# Substitutions in a minibinder against a GNAT acetyltransferase

The target is an acetyltransferase (GNAT) domain-containing protein from Flavobacteriaceae.

Target sequence: MRTYISSDKTLLDVDKIHDAIKSSYWGGYRTLEMTQKTIDSSICFGIYNEDDVQLGFGRVLTDGVVFAYIMDVIIFNGFRGKGLGKMLTQHILEYPEINKVHTVALKTMDAHGLYQAYGFEKVGDSKMWMAKDNATYDIQ

Starting binder: MKKIYKVAKEFDEEGELILKIGEYEDDGDFISYYFYSKEELEEFMNEEEYKDDREQFKELLKELDELLKQ

A model of the two together, with the target as the first chain:
């Protein structure tokens, strides 16, 4: 049956998104207020089933010209293994304000194969990239 | 012109066919719809919500038929 992806923020199930982010290896510190703030400042995408139940989420912070940073891409528990992450990633990369930016970046601990299929490469040898990164992760 | 539709065929991680309709707005926003059979895609095209899109959908079905021959 039908699965669809939309950037319409009015469709977002913020409580589901928040619960999923808090359960991820990167988002345990997030309060609901923080989650809402990240949604407000980003282009957001939901993936939904035929009953309009949200199955996953992704967001992008961008100026629409030079840089786009893909964040909080997550398929909710119970819906993984069905190609939804690929669908969501493809939709994000095709989105007009994103597909024309010069640099698209992300961080991932465990989904390298997914993004490499879309042309992403690790930046470990870069002479141009610098980050002051205080992020902490649940590695267990 | 209200909405523009595009059709594509795609394959999931196991090589199974997935059909896609993209629905595009003037401002560049779009929705991606995914179907697991041509029959499901045709049911979508026949929904009352899309009654004003029937002519464009006829052309999309011709394009889809060509894609499926490849």
């Amino acid at each position: 049956m039908r699965t669809y992806i939309s950037s319409d923020k009015t469709l977002l199930d913020v409580d589901k998104i928040h619960d999923a982010i808090k359960s991820s290896y990167w988002g345990g510190y997030r309060t609901l207020e923080m989650t809402q703030k990240t949604i407000d400042s980003s282009i957001c995408f939901g993936i939904y089933n035929e009953d309009d139940v949200q199955l996953g989420f992704g967001r992008v912070l961008t100026d629409g010209v030079v840089f786009a940073y893909i964040m909080d891409v997550i398929i909710f528990n119970g819906f993984r293994g069905k190609g939804l992450g690929k669908m969501l990633t493809q939709h994000i990369l095709e989105y007009p304000e994103i597909n024309k930016v010069h640099t698209v970046a992300l961080k991932t601990m465990d989904a390298h194969g997914l993004y490499q299929a879309y042309g992403f490469e690790k930046v470990g040898d870069s002479k141009m990239w610098m980050a002051k990164d205080n992020a902490t992760y649940d590695i267990q | 012109m209200k909405k523009i539709y595009k059709v594509a065929k795609e394959f999931d991680e196991e090589g199974e066919l997935i059909l896609k309709i993209g629905e595009y707005e003037d401002d560049g926003d779009f929705i991606s719809y995914y179907f697991y059979s041509k029959e499901e895609l045709e049911e979508f095209m026949n929904e009352e919500e899309y009654k004003d899109d029937r002519e464009q959908f006829k052309e999309l079905l011709k394009e889809l038929d060509e894609l499926l021959k490849q």

All structures and binding outcomes here are predictions, with no experimental affinity data behind them.

## K20G+E47Q

With the starting binder as the template, what does K20G+E47Q do?

The modelled interaction stays about the same. Binder K20, in strand 2, loses its salt bridge to target E94, and loop residue 47 loses its bridge to target R2. Meanwhile, binder E10 trades target Q90 for K86 and Y118, which may compensate. The template is kept.

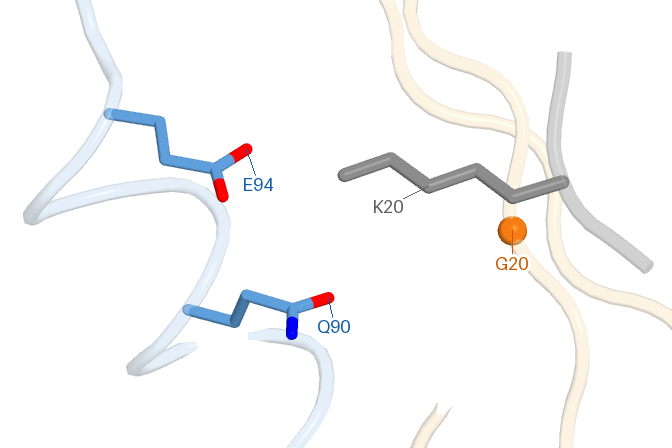
K20G near target Q90 and E94, with the old side chain in gray, the new in orange and target residues in blue. The close-ups each come from a single predicted structure, whose polar contacts are dashed; only those that persist from model to model count as bonds in the text.

## D29R

How does D29R, in strand 3, affect binding?

This mutant is expected to be a far stronger binder. Binder D29 hydrogen-bonds to target S7 and Y95. Arginine gives up those bonds, still rests against Y95 and forms a salt bridge with target E97. A long, positive side chain probably suits this acidic spot better than a short, negative one. The mutant becomes the template.

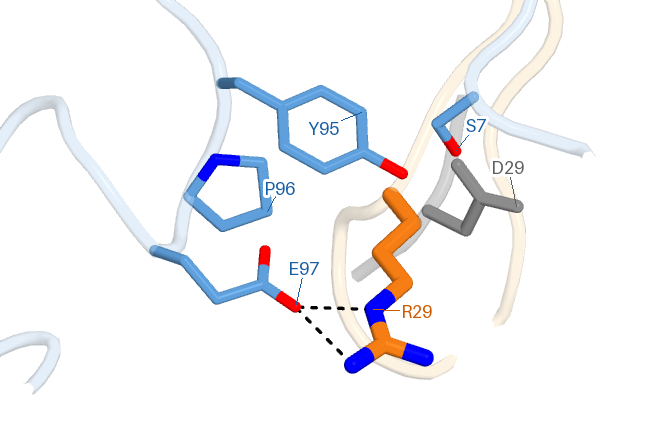
D29R with target S7, Y95, P96 and E97.

## E10M

What follows from E10M in strand 1?

The modelled interaction hardly changes. Methionine exchanges glutamate's hydrogen bond to target Q90 for packing against target K86 and M87, apparently an even trade. The substitution is not retained.

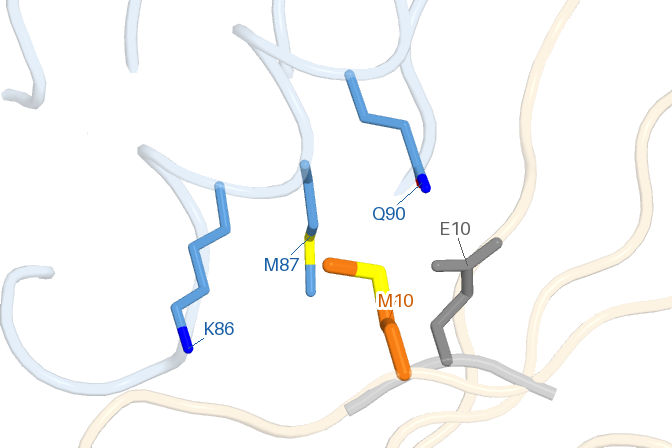
E10M beside target K86, M87 and Q90.

## F30M+F44V

How does the binder fare with F30M in strand 3 and F44V in helix 1?

The modelled interaction gets much weaker. Binder M30 still touches target H91, E94, Y95 and P96, as phenylalanine does, but V44 scarcely reaches target R2, and binder R29 loses its bridge to target E97. Removing two rings may loosen both ends of the interface, though neither substitution can be singled out. Both are dropped.

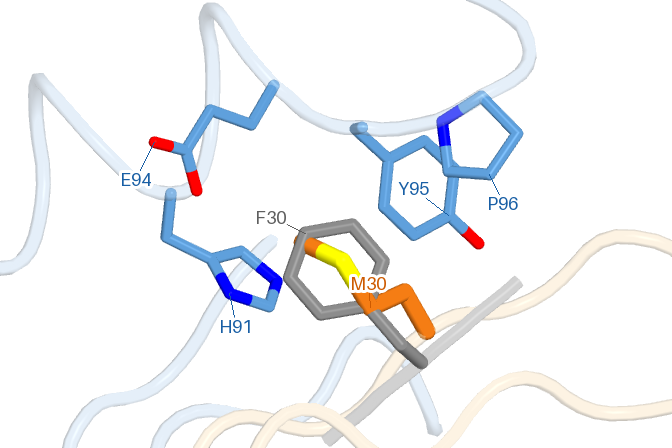
F30M among target H91, E94, Y95 and P96.

## F35L

Can leucine stand in for phenylalanine in strand 3, as F35L?

The mutant is expected to be a much weaker binder, and its placement on the target is uncertain. Binder F35 lies against target R2, and a flat ring may support arginine better than a branched side chain can. The template keeps F35.

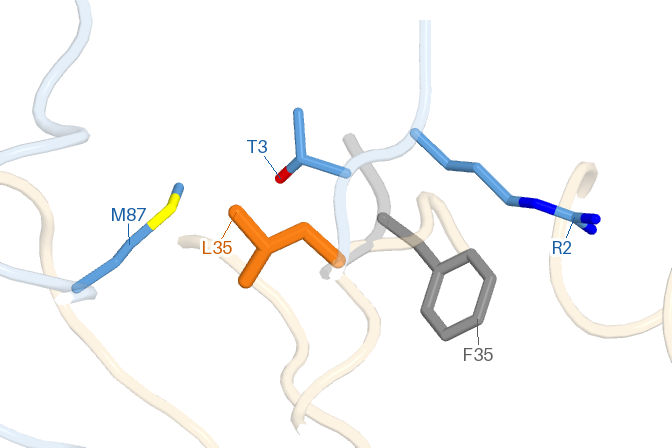
F35L laid onto the earlier design's pose, with target R2, T3 and M87.

## I31E

What happens when I31E puts a charge on strand 3?

The modelled interaction gets weaker. Isoleucine packs against target Y4, whereas glutamate touches and hydrogen-bonds to target S6 instead. That bond seemingly does not repay the loss of nonpolar contact with the ring. Binder I31 stays.

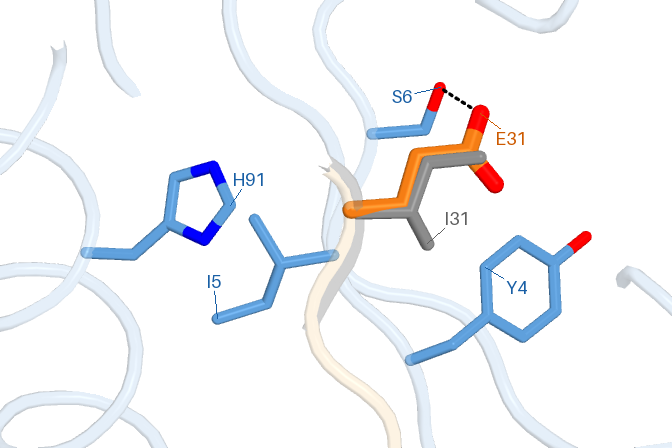
I31E with target Y4, I5, S6 and H91.

## R29I+E47N

What is the effect of R29I+E47N, which removes two charges?

A far weaker binder is expected, with no reliable binding arrangement. Neither new side chain can make the template's salt bridges, from binder R29 to target E97 and from binder E47 to target R2. The gain from D29R makes position 29 the likelier cause, but this mutant does not separate the two. Neither is kept.

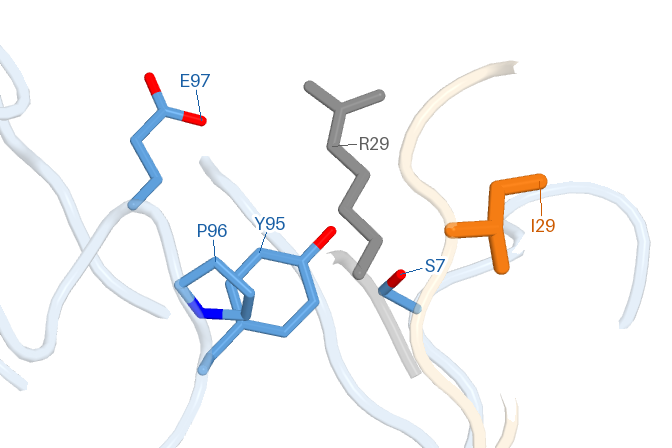
R29I near target S7, Y95, P96 and E97.

## F30N

How does the small, polar substitution F30N compare with the template?

The modelled interaction weakens sharply. Binder F30 spans target H91, E94, Y95 and P96, but asparagine holds only Y95. Binder R29 also loses its bridge to target E97, suggesting that the ring both covers this patch and helps position its neighbour. F30 remains.

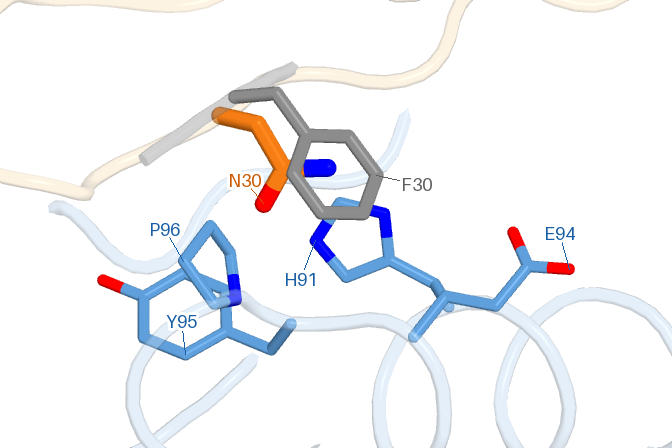
F30N with target H91, E94, Y95 and P96.

## D27E

What does D27E do by lengthening a loop side chain by one carbon?

It is expected to make a much weaker binder. Binder D27 only grazes target P96, and glutamate makes no lasting contact. Nearby, however, binder R29 loses its hold on target Y95 and E97. Aspartate may shape the loop that presents R29, and it stays in the template.

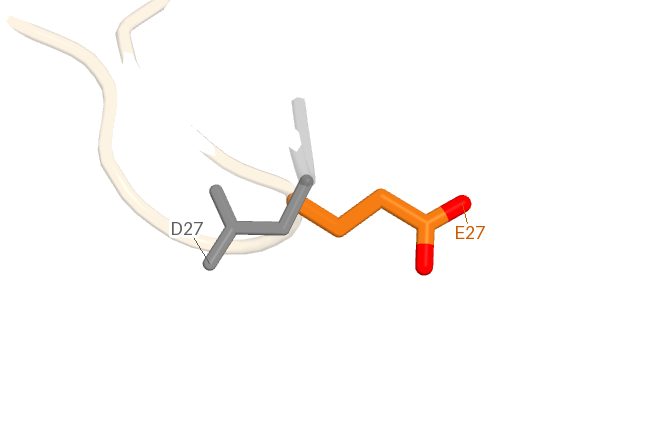
D27E, with no target residue close enough to be drawn.

## E13D+D27E

What if D27E is paired with another loop substitution, E13D?

The modelled interaction again gets much weaker. Binder D13 gains a salt bridge to target K86, but binder R29 still loses target Y95 and E97. This resembles D27E alone, so the new bridge appears unable to make up the loss. The pair is discarded.

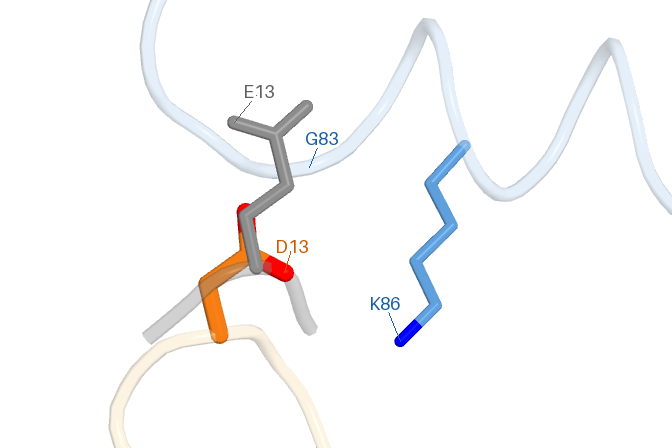
E13D near target G83 and K86.

## F30W+E47Q

How does a larger ring at position 30 fare in F30W+E47Q?

This mutant is expected to be a far weaker binder and cannot be placed with confidence. Tryptophan may fit poorly among target H91, E94, Y95 and P96, while glutamine lacks the charge to pair with target R2. E47Q was tolerated alongside K20G, which casts suspicion on F30W without proving it responsible. The template is unchanged.

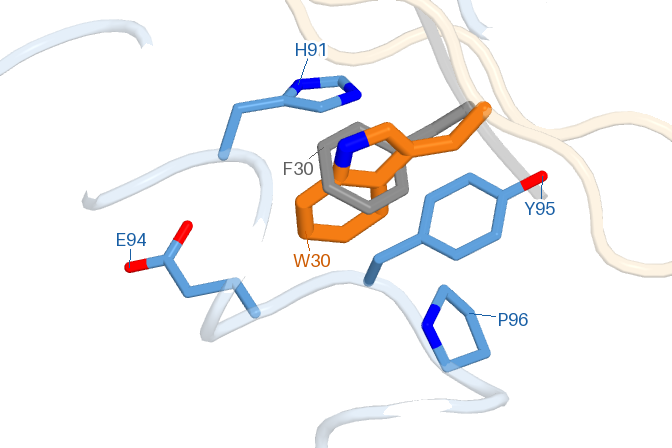
F30W with target H91, E94, Y95 and P96.

## Y33W+E40D

What comes of Y33W in strand 3 together with E40D in helix 1?

The modelled interaction gets stronger. Binder Y33 packs against target Y4, and the broader tryptophan covers both Y4 and R2. The shorter binder D40 lets go of target R2 but keeps its packing and backbone hydrogen bond with target M1. Binder Y36 gains a hydrogen bond to target T3, while binder F44 eases away from R2. Wider aromatic coverage is a plausible reason, although neither substitution is tested alone. Both enter the template.

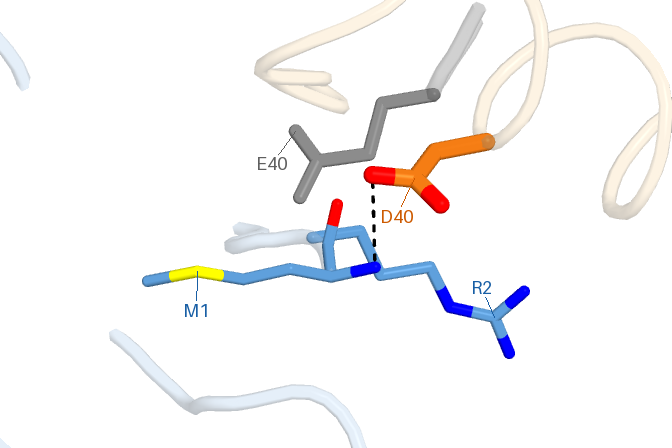
E40D beside target M1 and R2.

## E13D+G22R

What does E13D+G22R do to the new template?

The modelled interaction is essentially unchanged. Binder D13 forms a salt bridge with target K86, and R22, in strand 2, packs and pairs with target E94. Binder K20 loses its own bridge to E94, so one positive partner seems simply to replace another. Neither substitution is adopted.

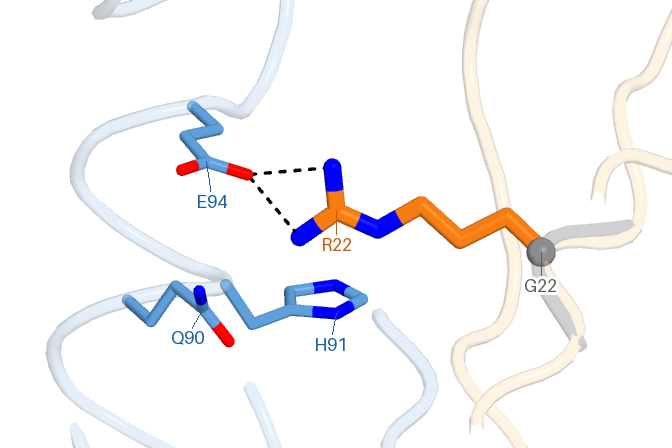
G22R with target Q90, H91 and E94.

## G22R+K58E

And if G22R comes with K58E, a charge reversal in helix 2?

The mutant is expected to bind about as well as the template. Binder R22 again takes target E94 from binder K20, and position 58 has no steady contact with either charge. With little apparently added to the interface, the template stands.

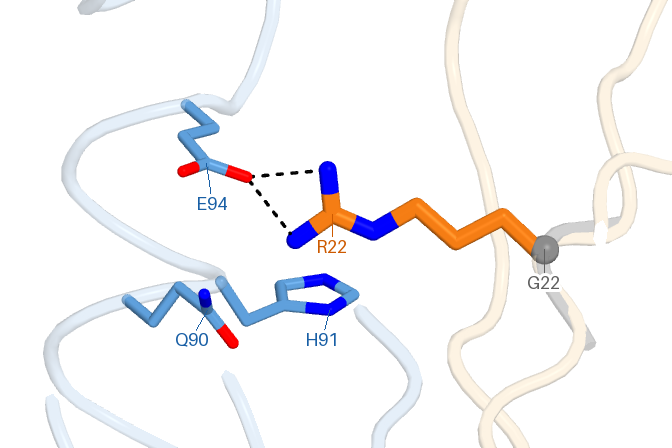
G22R, from G22R+K58E, near target Q90, H91 and E94.

## E13D

What does E13D do on its own?

The modelled interaction holds roughly level. Neither glutamate nor aspartate contacts the target consistently here, so the bridge to target K86 seen in the paired mutants looks undependable. Binder E13 is retained.

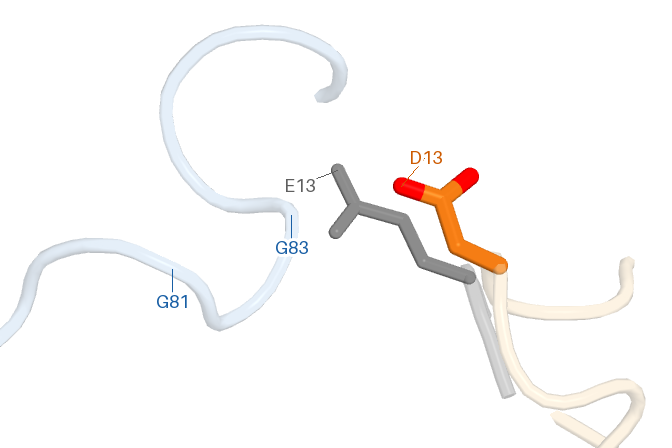
E13D near target G81 and G83.

## F35L with W33 and D40 present

How does F35L fare now that the template carries W33 and D40?

Once more, a much weaker binder is expected, with no trustworthy placement. Although binder W33 also covers target R2 in this template, it apparently cannot take over from the ring at position 35. F35 stays.

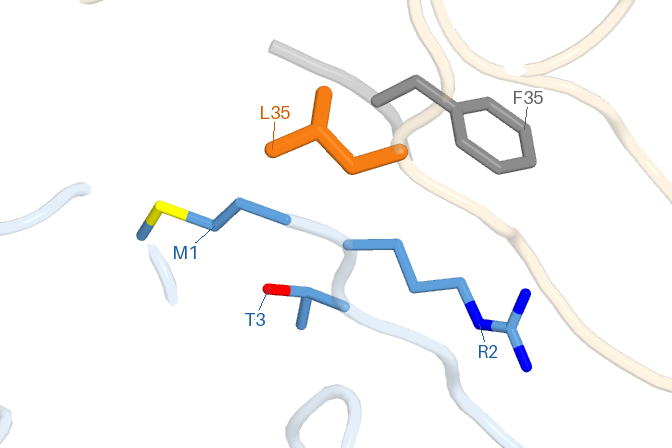
F35L laid onto the earlier design's pose, with target M1, R2 and T3.

## F44L

What is the result of F44L in helix 1?

The modelled interaction gets far weaker, and the binding arrangement becomes uncertain. Binder F44 only brushes target R2, so its target contacts do not explain this. The ring may support the binder's own fold, which would also fit F30M+F44V. The substitution is not kept.

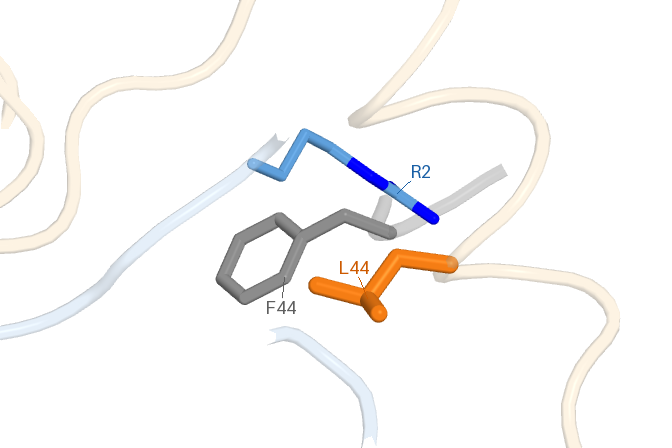
F44L near target R2.

## What this target wants from a binder

The best design carries D29R+Y33W+E40D. It has a confidently predicted interface and is expected to be a far stronger binder than the start.

Final binder: MKKIYKVAKEFDEEGELILKIGEYEDDGRFISWYFYSKEDLEEFMNEEEYKDDREQFKELLKELDELLKQ

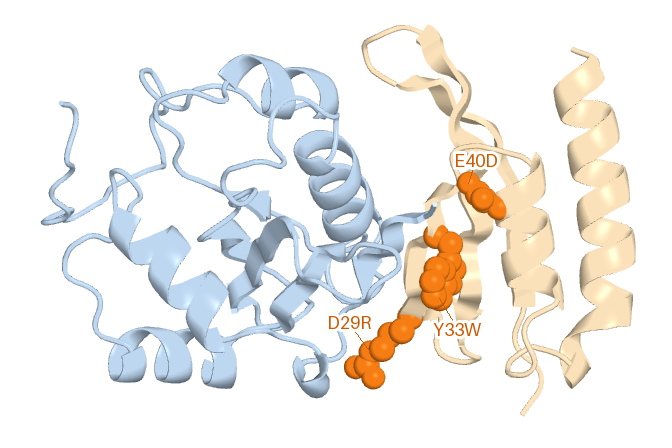
The final complex, with the target pale blue, the binder pale orange and side chains that differ from the start as orange spheres.

The predictions favor a binder strand paired with the target's N-terminal strand, through backbone hydrogen bonds from binder S32 to target I5 and from binder Y34 to target T3. Alongside, they favor nonpolar I31 on target Y4, broad W33 across Y4 and R2, and the F35 ring against R2. Binder D40, introduced together with W33, holds target M1.

At the other end, they favor a long, positive side chain at binder position 29 to reach target E97, and phenylalanine at 30 over target H91, E94, Y95 and P96. Binder D27 and F44 are worth preserving despite their scant target contact, while the changes tried at 10, 13, 20, 22 and 58 bring no predicted gain.

The predictions argue against an acid at binder position 29 or 31, leucine at 35 or 44, glutamate at 27 and asparagine at 30. Methionine and tryptophan at 30 also look unfavorable, though each appears only alongside another substitution.